Designing a nanobody against ThiS

Our target is the thiamine biosynthesis protein ThiS from a Thermoprotei archaeon: MPSLKVIHSYEIPPRIEVVEVKKGETLAEALYKMNIKYDAVIVAHEKEIVSDPKSFRIEKDTIIEILEILDGG

Our starting nanobody, numbered sequentially rather than by an antibody scheme, is: QVQLQESGGGLVQAGGSLRLSCAAAGRTDSIYLMGWFRQAPGKEREFVGTMRLSSGTTYYADSVKGRFIISRDNAKNTVYLQMNSLKPEDTAVYYCAALAELDDYPFTYIYWGQGTQVTVSS

The predicted pose of the binder on its target:
Amino acid sequence: MPSLKVIHSYEIPPRIEVVEVKKGETLAEALYKMNIKYDAVIVAHEKEIVSDPKSFRIEKDTIIEILEILDGG
Amino acid sequence: QVQLQESGGGLVQAGGSLRLSCAAAGRTDSIYLMGWFRQAPGKEREFVGTMRLSSGTTYYADSVKGRFIISRDNAKNTVYLQMNSLKPEDTAVYYCAALAELDDYPFTYIYWGQGTQVTVSS
């Protein structure tokens, strides 16, 4: 089972959380299990913004950064 | 640090065009990605598009592909959002964003402008 390392970069100091995920699980599903709504956060992967976490499939050990928590506007 | 200032918002009729600008100041050498988000009343802030500054490569949300174009002026540390074929559903506050990695700190920071209002009337 691949691991997902989630870096909470918006926290001071940044907080790192590691979870195991099912191969092919989407980032949106993984975040939901962590009580994070995918549409309430800005997420980066390999220095790019993940525009659609519902379409981001986790196939291998993956590192993502949560850059910002949106407060719903 | 990094400061961002948007400009160019306003009122435009459906089918019209508008060009937004975002000028970056401060530690601009640490910025590797710039882009645009928008937020309509009562909705979450929504991704619009980004440009990787090293290559000029762009990426867009499906809702704006083919209508919006991100470009840059290398000499001015400025990115632009050209919005064509505007629709009432494009009405929102548009925010510029910059992703930067500071020296010796291996985490990404996101910086925001103050936002500029775009209103598309039917």

Every structure and binding outcome here is a computational estimate, and none has been measured.

We begin with Tyr105→Thr, Phe107→Leu and Thr108→His in CDR3, which are predicted to render the binder far less potent than the starting design. Originally, both aromatic rings rest on the target's Pro14, and Phe107 also reaches its Ile7. Thr108 hydrogen-bonds to the target's Glu65 and lies against its Leu67. The variant cannot be placed reliably on the target, so we cannot tell which change matters, and we keep the starting design.

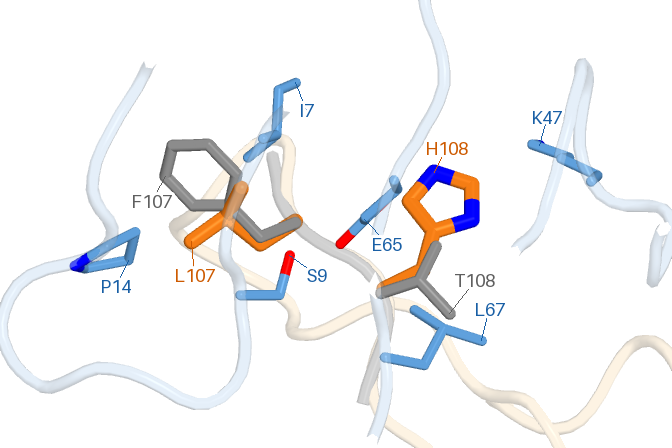
Thr108→His and Phe107→Leu near the target's Ile7, Pro14, Glu65 and Leu67, with old side chains in gray, new ones in orange and target residues in blue. These views use one predicted model apiece and draw its polar contacts as dashes; some don't hold up in repeat predictions, and the text doesn't count them.

With Tyr59→Asn in CDR2 and Ile110→Thr in CDR3, the binder is expected to bind less avidly. Tyr59 had offered a hydrogen bond to the target's Ser51, and Ile110 had covered part of its Leu67. Both replacements are smaller and more polar, so they may fall short of those partners, but the modelled complex is too uncertain to show it. We leave them behind.

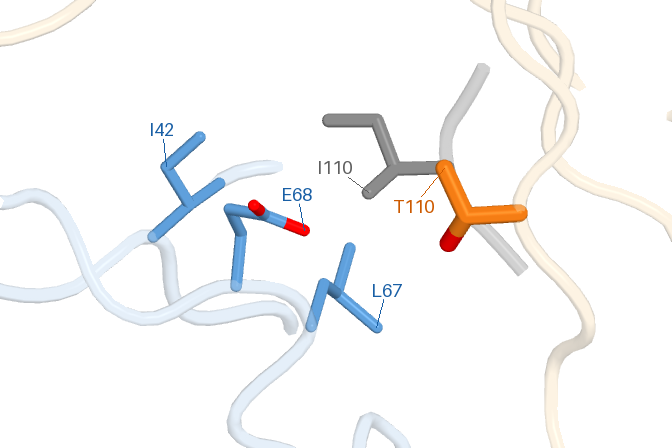
Ile110→Thr beside the target's Ile42, Leu67 and Glu68.

Next come Glu101→Leu and Leu102→Ile in CDR3, where predicted affinity is about the same as in the starting design. Position 101 trades a salt bridge with the target's Lys47 for nonpolar contact with it, while position 102 has no lasting contact either way. The binder's Leu33 also picks up the target's Glu48. Lysine has a long hydrocarbon stem beneath its charge, so covering it may make up for the lost ion pair. With no clear gain, neither substitution is adopted.

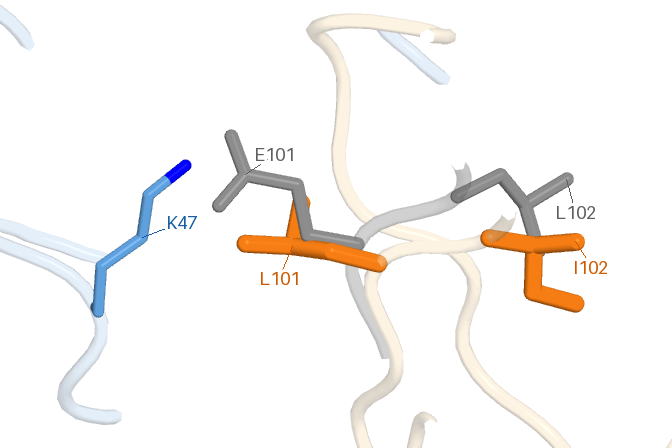
Glu101→Leu and Leu102→Ile, shown with the target's Lys47.

For the binder in complex with the target, Tyr32→Phe in CDR1 with Thr57→Arg in CDR2 is computed to be an affinity-enhancing change. The ring at position 32 leans on the target's Lys47 with or without its hydroxyl, and neither residue at 57 makes a steady contact. The contacts therefore don't explain the gain. We carry both forward in the best design so far.

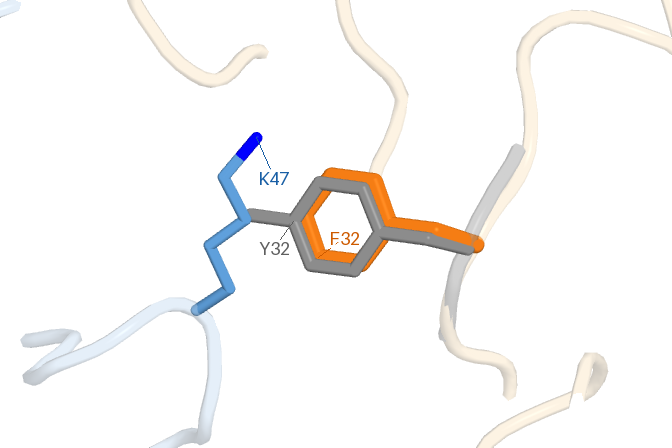
Tyr32→Phe next to the target's Lys47.

Phe32→Gln and Arg52→Asn may, by the prediction, render the binder less potent than the best design so far. Gln32 still lies against the target's Lys47. In CDR2, Arg52 had both a hydrogen bond to the backbone of that lysine and a salt bridge to the target's Glu48, whereas the shorter, neutral asparagine only hydrogen-bonds to Glu48. Fresh contacts from the binder's Leu33 and Ile110 evidently don't compensate. I suspect the lost arginine, though the ring at 32 goes too, and we keep neither change.

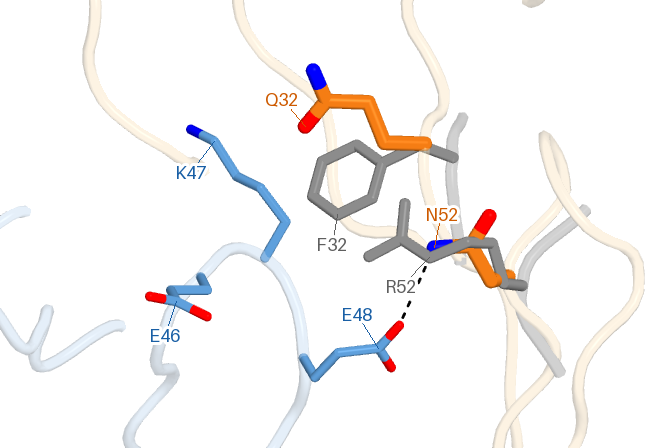
Arg52→Asn and Phe32→Gln near the target's Glu46, Lys47 and Glu48.

With Arg57→Ser and Thr108→Ser, the modelled binder may well bind much as before. Position 57 still has no steady partner. Ser108 preserves the side-chain and backbone hydrogen bonds to the target's Glu65 and adds one to its Lys47, but loses touch with its Leu67. This suggests that the hydroxyl matters more than threonine's methyl group. The best design so far stands.

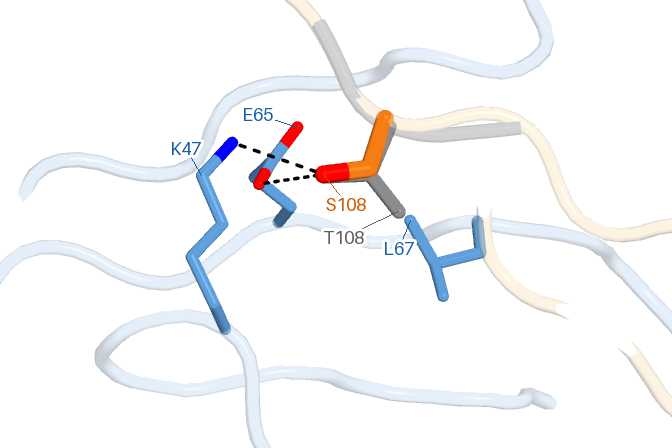
Thr108→Ser among the target's Lys47, Glu65 and Leu67.

Now take Leu33→Phe in CDR1 and Phe107→Ser, for which predicted affinity is greatly diminished. Leu33 had sat against the target's Ile49, and Phe107 against its Ile7 and Pro14. No dependable binding arrangement emerges for the variant. A larger ring might crowd the first site, and serine might leave the second uncovered, but we cannot separate the two. Both are dropped.

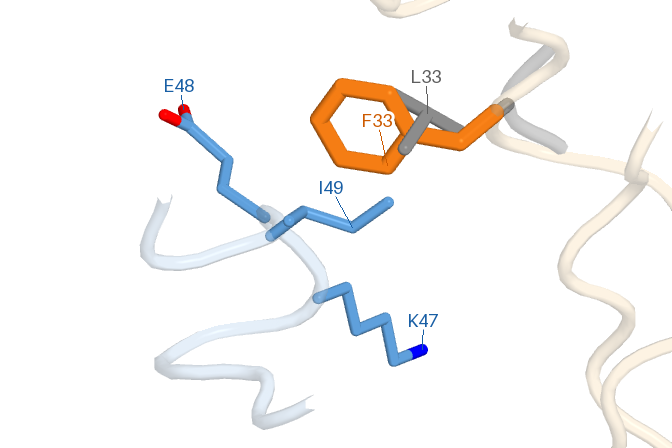
Leu33→Phe beside the target's Lys47, Glu48 and Ile49.

The CDR3 combination Tyr105→Thr, Phe107→Leu and Tyr109→Arg is predicted to enhance affinity. Thr105 lets go of the target's Pro14, while Leu107 keeps that contact but loses its Ile7. Arg109 grazes the target's Ser9, where the tyrosine had no regular partner, and the binder's Pro106 gains a backbone hydrogen bond to the target's Lys47. Perhaps the loop settles differently. All three enter the best design so far. Two of them also appeared in our first trial, which points toward His108 as the trouble there, although other positions differ as well.

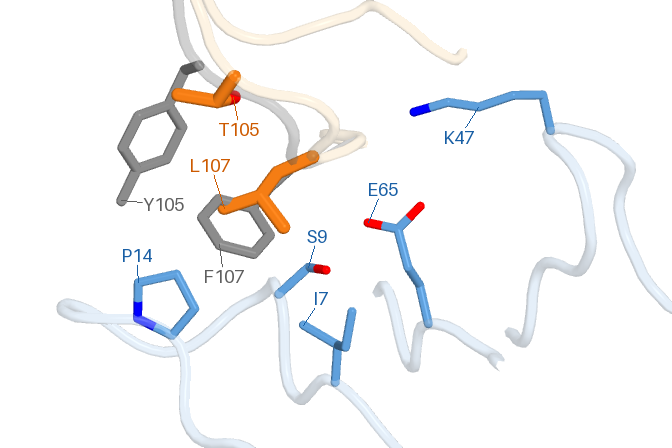
Phe107→Leu and Tyr105→Thr near the target's Ile7, Ser9 and Pro14.

Asp103→Glu, Pro106→Asp and Thr108→Ser are expected to leave the binder about equally potent. Position 103 stays out of steady contact, and Asp106 makes the same backbone bond to the target's Lys47 that proline did. Ser108 keeps the hydrogen bonds that threonine now makes to the target's Lys47 and Glu65, while giving up its Leu67. The binder's Leu107 and Ile110 gain contact with the target's Ile7 and Glu68, respectively. With the polar network intact, little seems to change, and we adopt nothing.

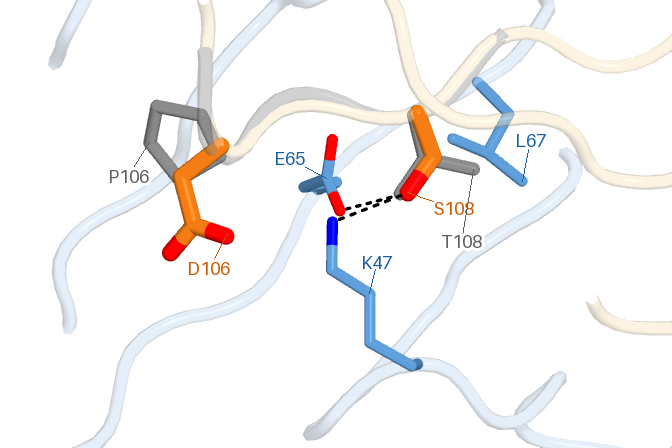
Thr108→Ser and Pro106→Asp with the target's Lys47, Glu65 and Leu67.

With Leu33→Ala and Thr108→Lys, the binder is predicted to bind far less avidly, and its position on the target becomes uncertain. Alanine removes most of the side chain that met the target's Ile49. Lysine might seem a natural partner for the target's Glu65, but it replaces a short hydroxyl-bearing residue with a long positive one close to the target's own Lys47. Either change could be responsible, and both are set aside.

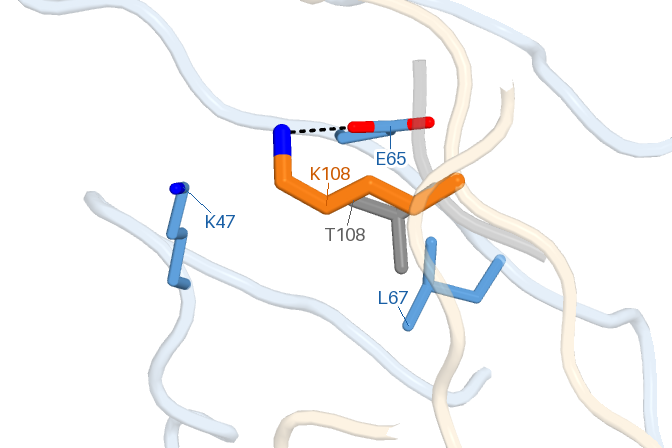
Thr108→Lys among the target's Lys47, Glu65 and Leu67.

For Arg52→Asn, Pro106→Trp and Thr108→Arg, computed affinity falls far below that of the best design so far. All three original residues hydrogen-bond to the target's Lys47, and Arg52 and Thr108 also hold its Glu48 and Glu65, respectively. The variant yields no trustworthy complex. Asn52 came with a milder loss earlier, so the bulky CDR3 newcomers probably add to the damage. We keep none of them.

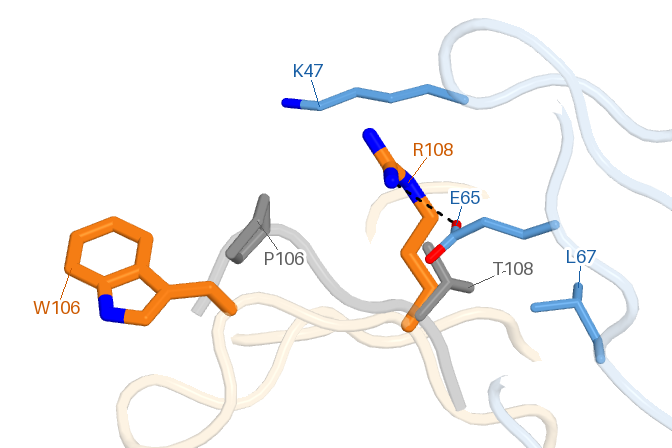
Thr108→Arg and Pro106→Trp near the target's Lys47, Glu65 and Leu67.

Phe32→Tyr together with Thr108→Ile is modelled as a strongly affinity-reducing change. Tyr32 stays against the target's Lys47 and adds a hydrogen bond to its backbone, while the binder's Arg52 loses its own bond to that backbone and Leu33 leaves the target's Ile49. Ile108 still touches the target's Leu67, but the hydrogen bonds from this position to Lys47 and Glu65 are gone. Notice the contrast with serine, which keeps the bonds and gives up the packing. Since the starting design tolerated Tyr32, the missing hydroxyl at 108 is the likelier cause. The pair is discarded.

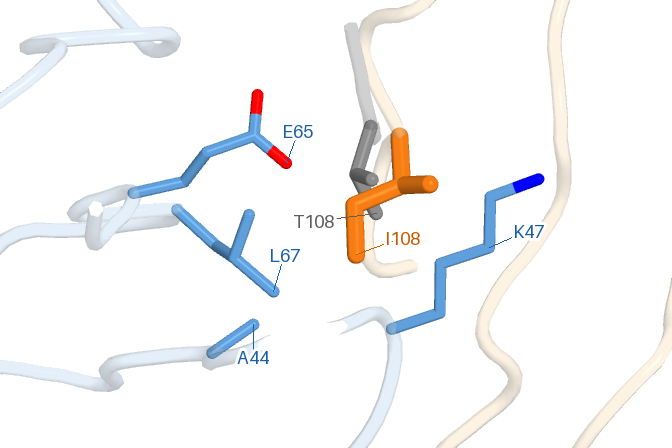
Thr108→Ile surrounded by the target's Ala44, Lys47, Glu65 and Leu67.

Leu33→Phe, Leu99→Phe and Pro106→Ala are predicted to render the binder much less potent. Both leucines had met the target's Ile49, with Leu99 in CDR3 also reaching its Leu67, and Pro106 had bonded to its Lys47 through the backbone. We have no reliable picture of the new contacts. Two added rings may overfill the space around Ile49, and alanine may loosen the loop. None is carried forward.

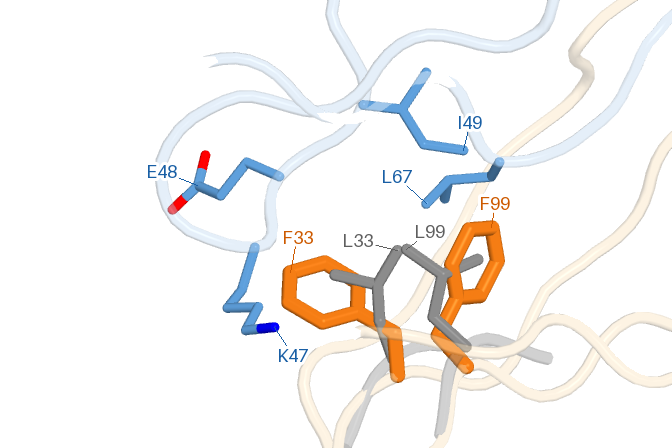
Leu99→Phe and Leu33→Phe near the target's Ile49 and Leu67.

With Pro106→Asp, Leu107→Phe and Thr108→Ser, the binder may well bind just as before, according to the prediction. Asp106 adds a salt bridge to its backbone bond with the target's Lys47, and Phe107 reaches the target's Ile7 as well as Pro14. Ser108 again keeps its hydrogen bonds and releases the target's Leu67. Meanwhile the binder's Leu33 and Arg45 lose the target's Ile49 and Leu70, respectively. Gains and losses may simply cancel, and the best design so far is unchanged.

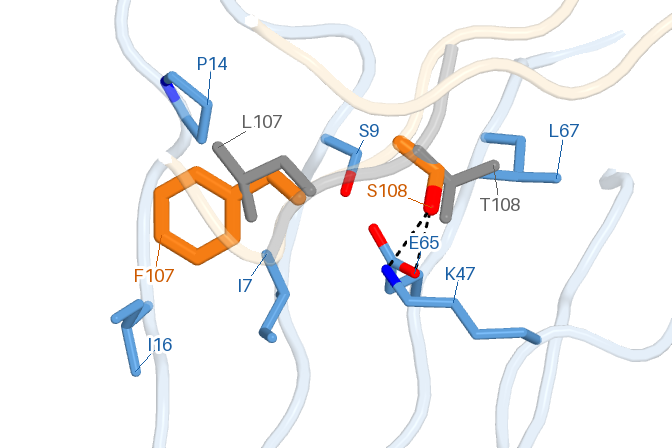
Thr108→Ser and Leu107→Phe with the target's Ile7, Pro14, Lys47, Glu65 and Leu67.

For Glu101→Leu with Thr108→Ser, predicted affinity is essentially retained. By now Glu101 only brushes the target's Lys47, and leucine does the same, so there is no steady salt bridge to lose. Ser108 once more holds the target's Lys47 and Glu65 without touching its Leu67. We stay with the design we have.

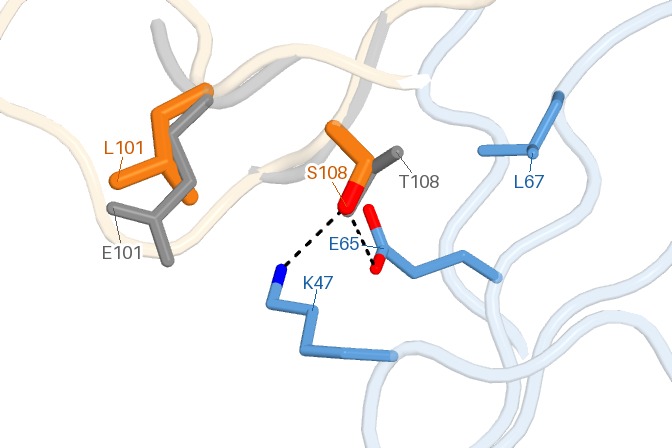
Thr108→Ser and Glu101→Leu near the target's Lys47, Glu65 and Leu67.

Arg52→Phe, Leu99→Asn and Leu107→Ile make up a variant whose computed affinity is sharply reduced. Phenylalanine cannot reproduce arginine's bonds to the target's Lys47 backbone and Glu48. Asparagine puts a polar amide where leucine met the target's Ile49 and Leu67, and isoleucine reshapes the side chain that faced its Pro14. These are only plausible explanations, because the variant finds no convincing fit. It goes no further.

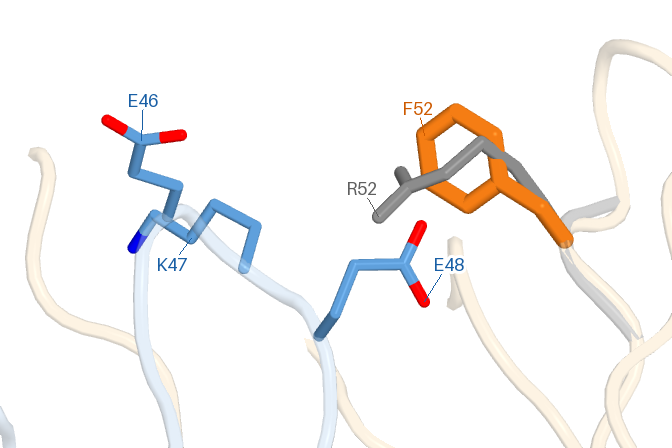
Arg52→Phe laid onto the earlier design's pose, beside the target's Glu46, Lys47 and Glu48.

Arg52→Asn and Leu107→Lys are expected to render the binder less potent. Asn52 again offers only a hydrogen bond to the target's Glu48, while Lys107 still lies against its Pro14. The binder's Pro106 and Thr108 both lose their bonds to the target's Lys47, and new contacts from its Tyr59 and Ile110 apparently don't make up for that. Every variant lacking Arg52 has fared worse, though always with other substitutions alongside. We keep Arg52 and Leu107.

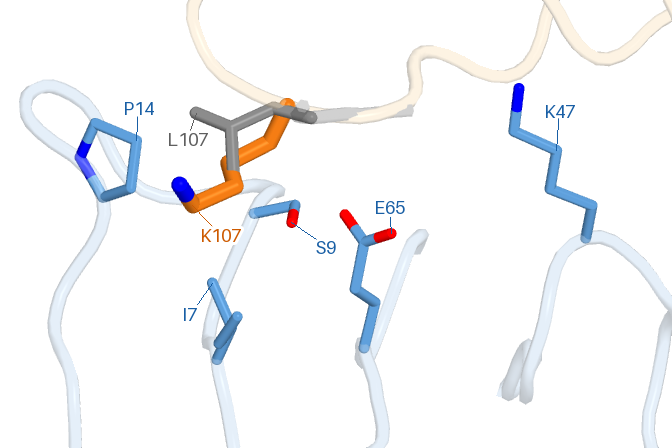
Leu107→Lys near the target's Ile7, Ser9, Pro14 and Lys47.

With Tyr59→Phe, Glu101→Leu and Leu107→Phe, the binder is predicted to bind more avidly. Positions 59 and 101 only skim the target's Ser51 and Lys47, respectively, both before and after. Phe107 extends from the target's Pro14 to its Ile7, and the binder's Arg109 gains a hydrogen bond to the backbone of the target's Glu11, although Leu33 slips off its Ile49. A closer grip on the stretch from Ile7 to Pro14 may help, but Phe107 and Leu101 have each appeared in neutral trials, so no single substitution earns the credit. All three join the best design so far.

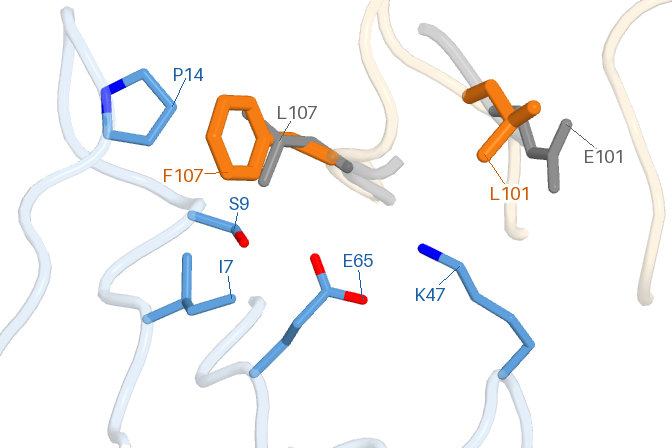
Leu107→Phe and Glu101→Leu with the target's Ile7, Pro14 and Lys47.

For Leu33→Ile, Leu99→Ile and Ile110→Leu, modelled affinity is greatly diminished, and the complex can no longer be predicted with confidence. Leu33 had lightly touched the target's Lys47, Glu48 and Ile49. Leu99 had spanned the target's Ile49 and Leu67, with Ile110 also against Leu67. Each substitution merely moves a branch in the side chain, so shape seems to matter here as well as greasiness. We adopt none of them.

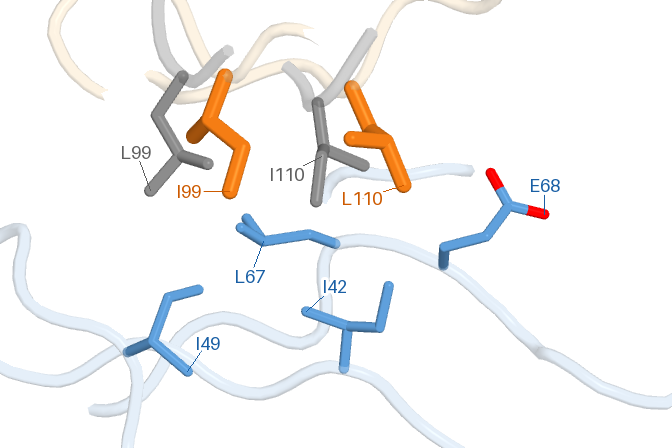
Ile110→Leu and Leu99→Ile near the target's Ile42, Ile49, Leu67 and Glu68.

The best design overall, then, carries Tyr32→Phe, Thr57→Arg, Tyr59→Phe, Glu101→Leu, Tyr105→Thr and Tyr109→Arg, with Phe107 restored. Its interface is modelled with confidence, and it is predicted to bind far better than the starting design.

Its sequence is: QVQLQESGGGLVQAGGSLRLSCAAAGRTDSIFLMGWFRQAPGKEREFVGTMRLSSGRTFYADSVKGRFIISRDNAKNTVYLQMNSLKPEDTAVYYCAALALLDDTPFTRIYWGQGTQVTVSS

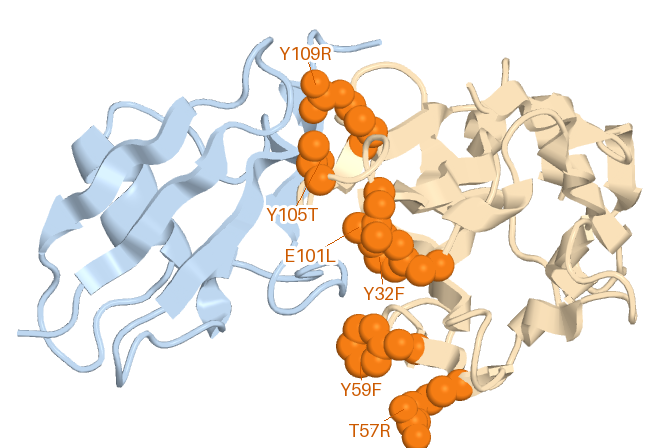
The whole final complex, with the target in pale blue, the binder in pale orange and side chains that differ from the start as orange spheres.

So what does this target want? The predictions favor nonpolar cover for its Ile42, Ile49 and Leu67, supplied by the binder's Leu99 and Ile110 and by the framework residues Phe37, Phe47 and Trp112, which were never varied. They favor Phe or Leu at binder position 107 against the target's Pro14, and the best design's Arg109 bonds to the nearby backbone of the target's Ser9 and Glu11.

On the polar side, the predictions favor a small hydroxyl-bearing residue at binder position 108, Thr or Ser, to engage the target's Glu65 and Lys47. They also favor Arg52, which bridges the target's Glu48 and the backbone of its Lys47. That lysine is further held by the ring of the binder's Phe32 and the backbone of its Pro106, while a salt bridge from position 101 appears dispensable.

The predictions argue against bulky or hydroxyl-free residues at 108, against giving up Arg52, and against reshaping Leu33, Leu99 or Ile110. Because the substitutions always came in groups, these are patterns across trials, and no single residue's effect has been isolated.